# Fitting a nanobody to an acidic site on PTS glucose transporter subunit IIB

How does a binder grip a surface dominated by carboxylates and amides? Such groups are well hydrated, and covering them is costly unless something replaces the water. This site on PTS glucose transporter subunit IIB, from Mycoplasmatota, poses that problem, with several acidic side chains clustered across short helices and loops.

The target sequence, possibly a single domain, is: MNFKIKLKIVFLSIITLGFIWIKWSKESKNQGNTIYQSKKSGINVNRLLEYIGKDNIKHISNTSSRLVVEIINPEEIQIENIKKLGKVSGIMLNSKKLSIILNEYTSAVKEELELLRGK

The starting binder, a 120-residue nanobody, is: QVQLVESGGGLVQAGGSLRLSCAASGSTFTFNSMGWYRQAPGKQREVVATSSRRYGPYYADSVKGRFTISRDNDKNTVDLQMNNLKPEDTADYYCRAFHQTPSGLATRYWGQGTQVTVSS

Numbering runs sequentially along each chain, without an antibody scheme. All structures and outcomes here come from computation, not from measurement. Each variant is built on the reference, the best design so far, and compared with it. The reference changes only where stated, and mutations are always in the binder.

## Beside the target's Glu75 and Gln78

Lysine in place of Asn32 probably makes no difference to predicted binding. This CDR1 residue still rests on the target's Glu75 and adds a hydrogen bond to its backbone. Meanwhile, binder Tyr37 lets go of target Asp55 and binder Arg54 stops packing on Glu75, so gains and losses may cancel.

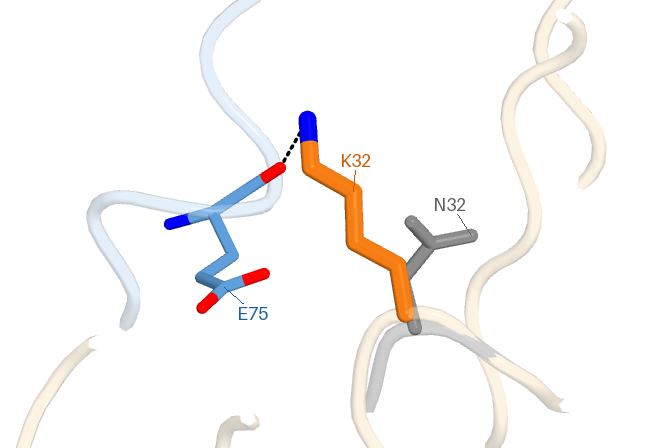
Lysine in place of Asn32 near target Glu75, with the old side chain gray, the new one orange and target residues blue. Only one of the repeated predictions is pictured each time, with dashes for its possible hydrogen bonds; the text goes by what most predictions agree on, which may be fewer bonds.

Think of glycine in place of Ala106 as a predicted upgrade to binding. The alanine, in CDR3, leans on the target's Gln78, whereas glycine hardly reaches it. Lost contact does not explain a gain, though glycine may let the loop settle more comfortably. This variant becomes the reference.

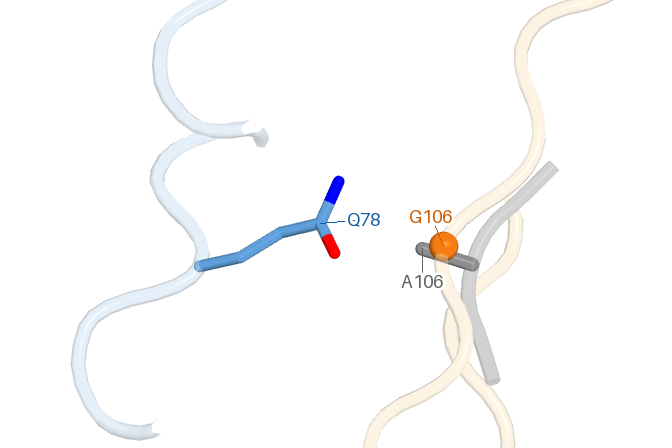
Glycine in place of Ala106, with target Gln78.

The likely effect of lysine in place of Asn32 together with asparagine in place of Leu105 is that modelled binding gets stronger. Lys32 again bonds to the backbone of target Glu75. Leu105 has no lasting partner, but Asn105 hydrogen-bonds to target Asn81, and the backbone of binder Gly106 now bonds to target Gln78. Lysine alone was neutral earlier, which points toward the asparagine without isolating it. Both mutations enter the reference.

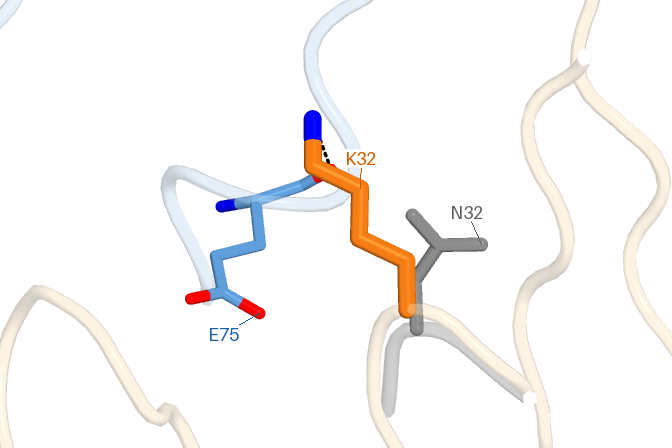
Lysine in place of Asn32, with target Glu75.

## The acidic patch and its borders

Once glutamate is introduced in place of Phe98, the predicted interaction weakens sharply. The CDR3 phenyl ring lies against the target's Glu75 and Glu76. Glutamate keeps contact only with Glu76, bringing like charges together, and binder Lys32 loses its backbone bond to Glu75. Repulsion and the missing ring plausibly outweigh new hydrogen bonds from binder Gln100.

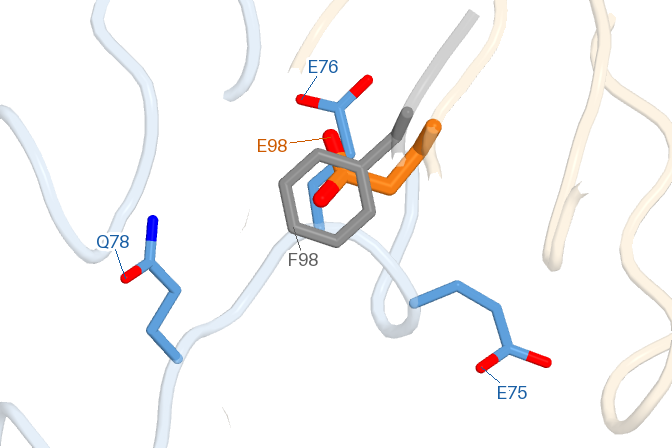
Glutamate in place of Phe98, with target Glu75, Glu76 and Gln78.

Serine in place of Thr30, combined with alanine in place of Gly106, probably impairs modelled binding. Neither residue at CDR1 position 30 engages the target consistently. Ala106 trades the backbone hydrogen bond to target Gln78 for simple packing, and binder Asn105 releases target Asn81. Given glycine's earlier advantage, alanine is the likelier cause.

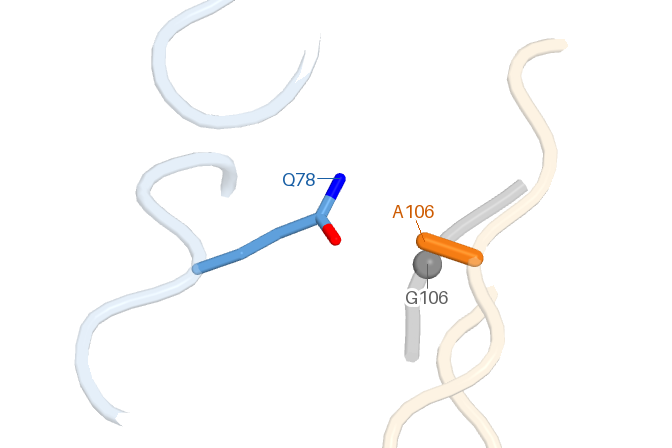
Alanine in place of Gly106, with target Gln78.

Think of tyrosine in place of Ser33 as a large downgrade to predicted binding. The small CDR1 serine hydrogen-bonds to the target's Asn73. Tyrosine instead presses against Asn73 and Glu76 and bonds to the latter, while binder Thr50, Ser52 and Arg108 each give up a contact. The ring appears to crowd its neighbors.

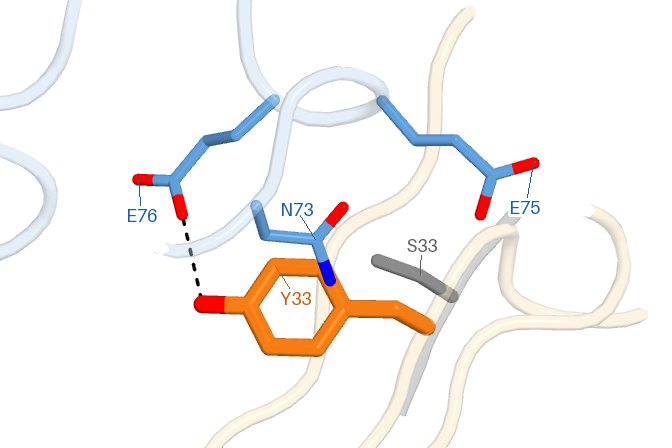
Tyrosine in place of Ser33, with target Asn73, Glu75 and Glu76.

The likely effect of glycine in place of Asn105 plus alanine in place of Gly106 is weaker binding in the model. Gly105 has no amide side chain to offer target Asn81, and Ala106 again touches target Gln78 without the backbone bond. This stretch of CDR3 loses its polar attachments, although the two mutations' shares cannot be separated.

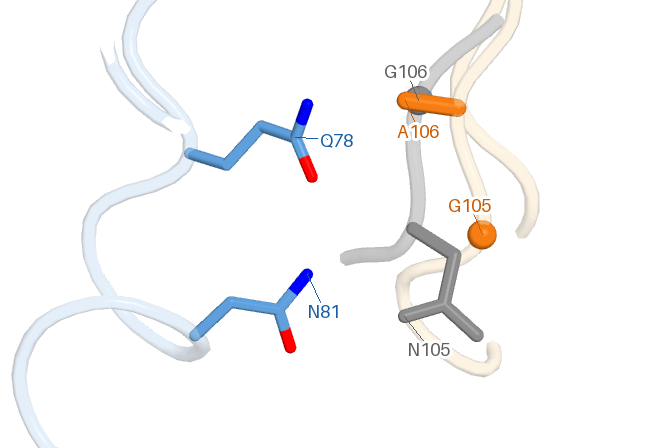
Glycine in place of Asn105 and alanine in place of Gly106, with target Gln78 and Asn81.

Once arginine is introduced in place of Tyr58, the predicted interaction persists essentially unaltered. The CDR2 tyrosine hydrogen-bonds to the target's Lys58 and covers its Ile72. Arginine bonds to the backbone of target Ser95 instead, while binder Tyr37 picks up Ile72. This edge of the site seems to accept alternative arrangements.

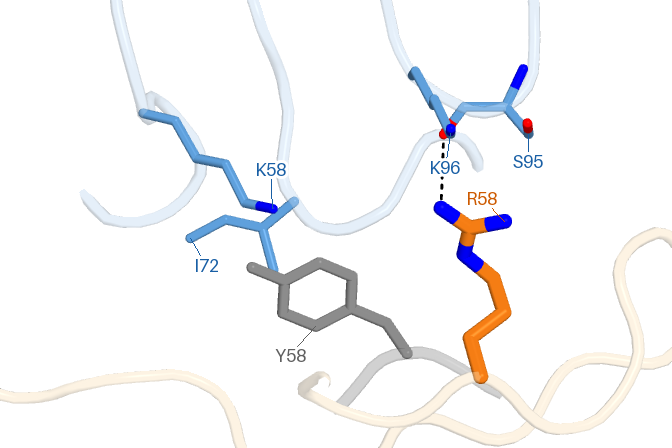
Arginine in place of Tyr58, with target Lys58, Ile72, Ser95 and Lys96.

Tyrosine in place of Arg96 probably leaves predicted binding about where it is. The arginine, at the base of CDR3, forms salt bridges with the target's Asp55 and Glu76. Tyrosine packs against Glu76 and hydrogen-bonds to it, and binder Ser33 also bonds to Glu76. Neutral partners can apparently stand in for charge pairing here.

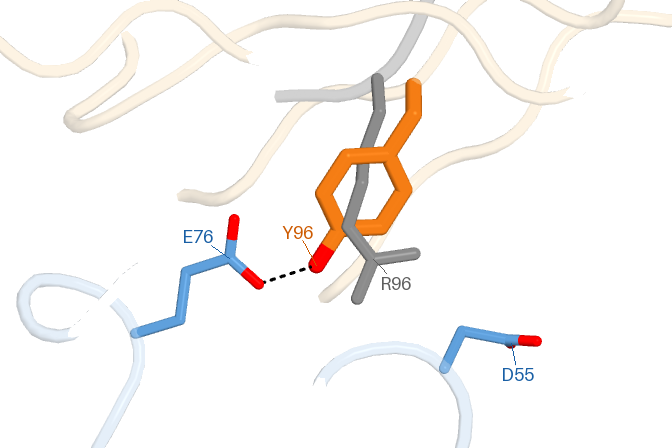
Tyrosine in place of Arg96, with target Asp55 and Glu76.

## Where CDR2 and CDR3 meet the glutamates

Think of arginine in place of Tyr58 with methionine in place of Phe98 as a severe downgrade to predicted binding. The model finds no reliable placement for this binder, so new contacts cannot be read. Arg58 alone was tolerated, so suspicion falls on exchanging the rigid ring over target Glu75 and Glu76 for a flexible chain, or on the combination.

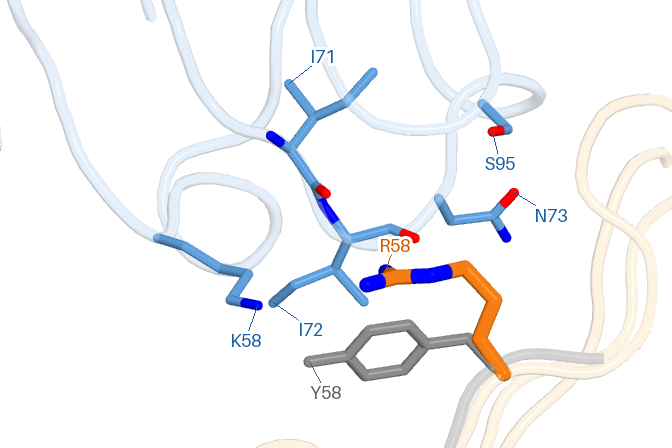
Arginine in place of Tyr58, with the variant overlaid on the reference's pose, near target Lys58, Ile71, Ile72, Asn73 and Ser95.

The likely effect of tyrosine in place of Ser52 alongside serine in place of Arg108 is that predicted binding gets much weaker. In the reference, CDR2's Ser52 hydrogen-bonds to target Glu75, while CDR3's Arg108 pairs with target Glu76 and bonds to the target backbone at Glu50, Ile52 and Glu76. The variant's position on the target is uncertain. Added bulk, the loss of arginine's network, or both could be responsible.

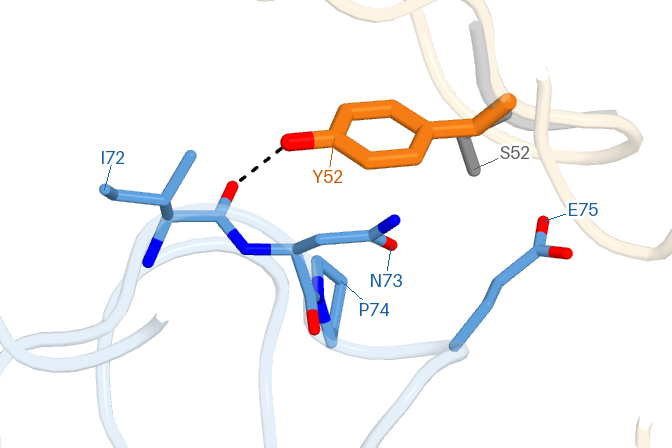
Tyrosine in place of Ser52, with target Ile72, Asn73, Pro74 and Glu75.

Once serine is introduced in place of Phe98, the modelled interaction weakens greatly. Serine touches target Glu76 but no longer Glu75, and binder Lys32 again loses its backbone bond there. Serine is uncharged, so repulsion cannot be the whole story at this position. The ring's broad surface seems to matter.

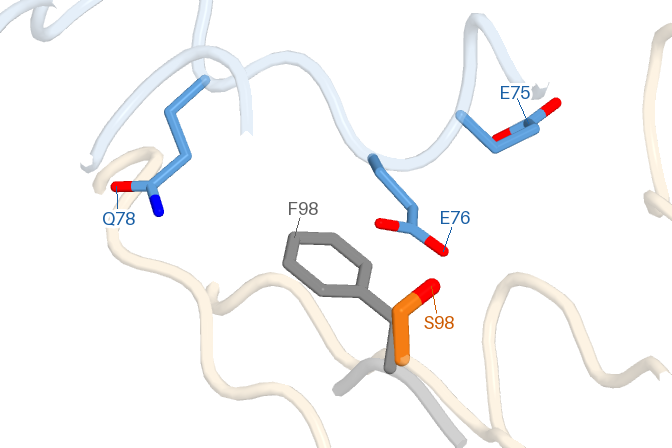
Serine in place of Phe98, with target Glu75, Glu76 and Gln78.

Glycine in place of Ser52 probably improves predicted binding. Serine's hydrogen bond to target Glu75 disappears, and glycine only grazes that residue. However, the backbone of binder Tyr55 now bonds to Glu75, and Tyr55 also gains contact with target Asn94. Removing a side chain may let CDR2 close around the glutamate. This variant becomes the reference.

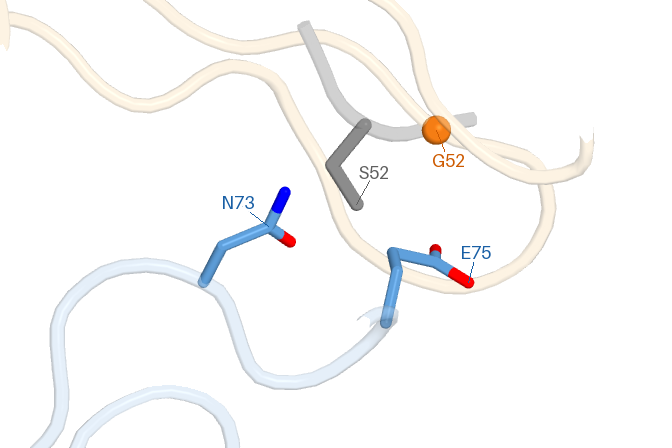
Glycine in place of Ser52, with target Asn73 and Glu75.

## Across the site, from the target's Asn73 to Gln78

Think of serine in place of Thr50 as a major downgrade to predicted binding. This CDR2 threonine sits against the target's Asn73. Serine, one methyl group smaller, scarcely meets it, and binder Ser33 slips off target Glu75. Looser packing may contribute, but such small contact changes do not fully explain the size of the loss.

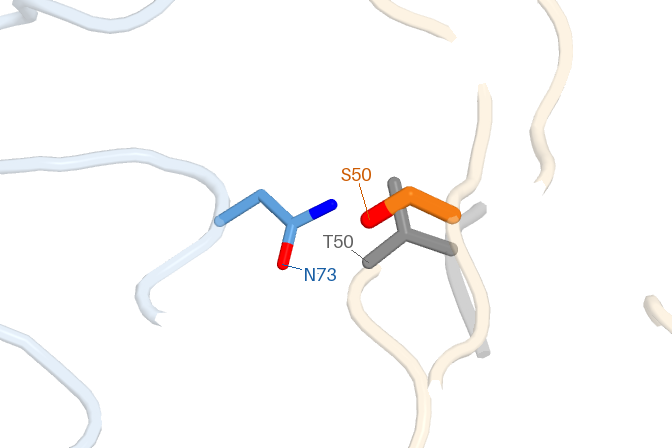
Serine in place of Thr50, with target Asn73.

The likely effect of aspartate in place of Arg96 is far weaker binding in the model. The salt bridges to target Asp55 and Glu76 give way to a negative charge beside Glu76. Binder Arg45 picks up Asp55, but Phe98, Gly106 and Arg108 in CDR3 all lose contacts. Since tyrosine was tolerated, repulsion is a better explanation than the loss of positive charge alone.

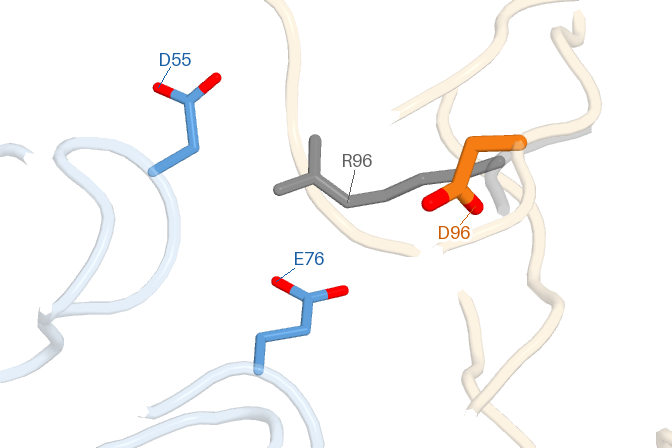
Aspartate in place of Arg96, with target Asp55 and Glu76.

Once aspartate is introduced in place of Phe98, the predicted interaction weakens drastically, and no dependable pose emerges. As with glutamate, the mutation removes the ring from target Glu75 and Glu76 and offers an acid to an acidic patch. Both changes probably count against it.

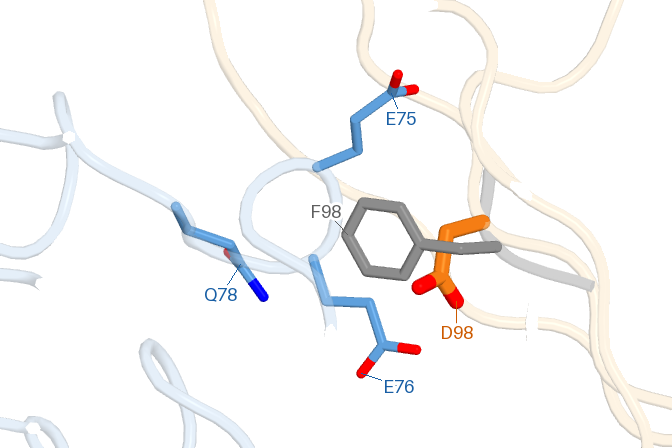
Aspartate in place of Phe98, with target Glu75, Glu76 and Gln78.

Phenylalanine in place of Gln100 probably impairs modelled binding severely. The CDR3 glutamine only brushes the target's Ile77 and Gln78, whereas phenylalanine packs against Gln78. Binder Lys32 even gains a salt bridge to target Glu75, and the backbone of binder Gly104 bonds to target Asn81. These contacts do not explain the result, a reminder that a busier interface need not be a better one.

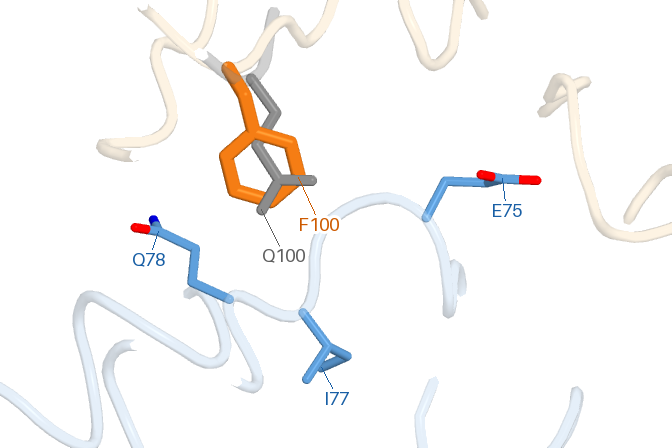
Phenylalanine in place of Gln100, with target Glu75, Ile77 and Gln78.

Think of leucine in place of Tyr55 with tryptophan in place of Phe98 as a large predicted downgrade to binding. In CDR2, leucine keeps the contacts with target Pro74 and Glu75 but falls short of Asn94 and Ser95. Tryptophan bonds to the Glu75 backbone and shifts its packing to target Glu76 and Gln78, while binder Ser33, Thr50 and Arg108 lose contacts. Either the shorter reach or the larger ring could be at fault.

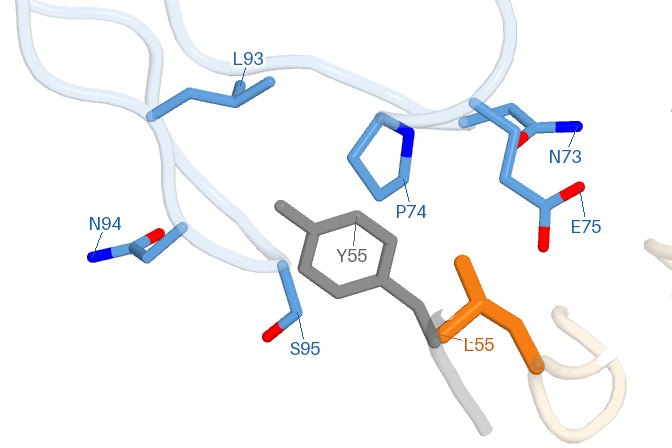
Leucine in place of Tyr55, with target Asn73, Pro74, Glu75, Leu93, Asn94 and Ser95.

The likely effect of alanine in place of Thr50 is that predicted binding gets neither stronger nor weaker. Alanine rests against target Asn73 just as threonine does, so the hydroxyl appears dispensable. Both residues carry a methyl group that serine lacks, which suggests that a small nonpolar surface suits this spot.

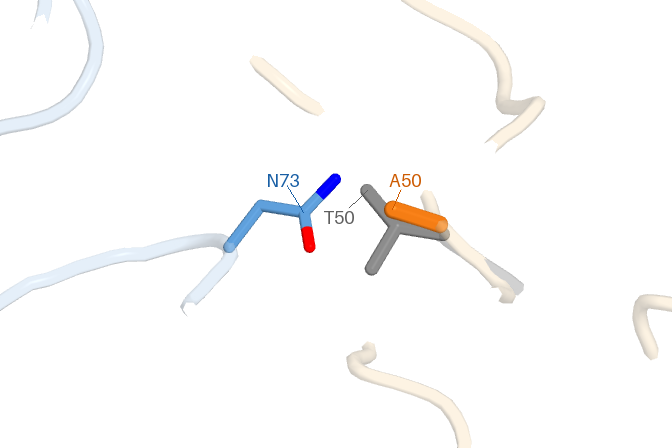
Alanine in place of Thr50, with target Asn73.

## What the site asks of a binder

The best design overall carries Lys32, Gly52, Asn105 and Gly106. It is predicted to bind far better than the starting nanobody, and its interface is modelled with confidence.

Its sequence is: QVQLVESGGGLVQAGGSLRLSCAASGSTFTFKSMGWYRQAPGKQREVVATSGRRYGPYYADSVKGRFTISRDNDKNTVDLQMNNLKPEDTADYYCRAFHQTPSGNGTRYWGQGTQVTVSS

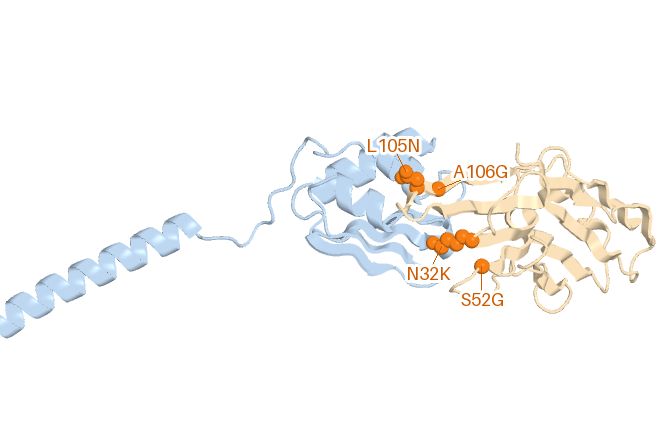
The final complex, with the target pale blue, the binder pale orange and the side chains that differ from the start as orange spheres.

The predictions favor a binder organized around the target's Glu75 and Glu76. Binder Phe98 lies across both, and no tested variant that replaces it does nearly as well. The binder backbone at Arg53, Arg54 and Tyr55 hydrogen-bonds to Glu75, while binder Arg96 and Arg108 pair with Glu76. Position 96 also accepts tyrosine. Binder Tyr55 and Arg108 look worth keeping, though neither was changed alone.

Around this center, the models prefer small residues in the binder: glycine at 52 and 106, serine at 33, and threonine or alanine at 50, facing target Asn73. Asparagine at 105 offers a polar partner to target Asn81. Position 32 tolerates asparagine or lysine, and position 58 tyrosine or arginine.

The predictions argue against acids at binder positions 96 and 98, serine at 50 or 98, tyrosine at 33 and phenylalanine at 100. They favor meeting this target's carboxylates with hydrogen-bond donors and a well-placed ring, while leaving the loops room to settle.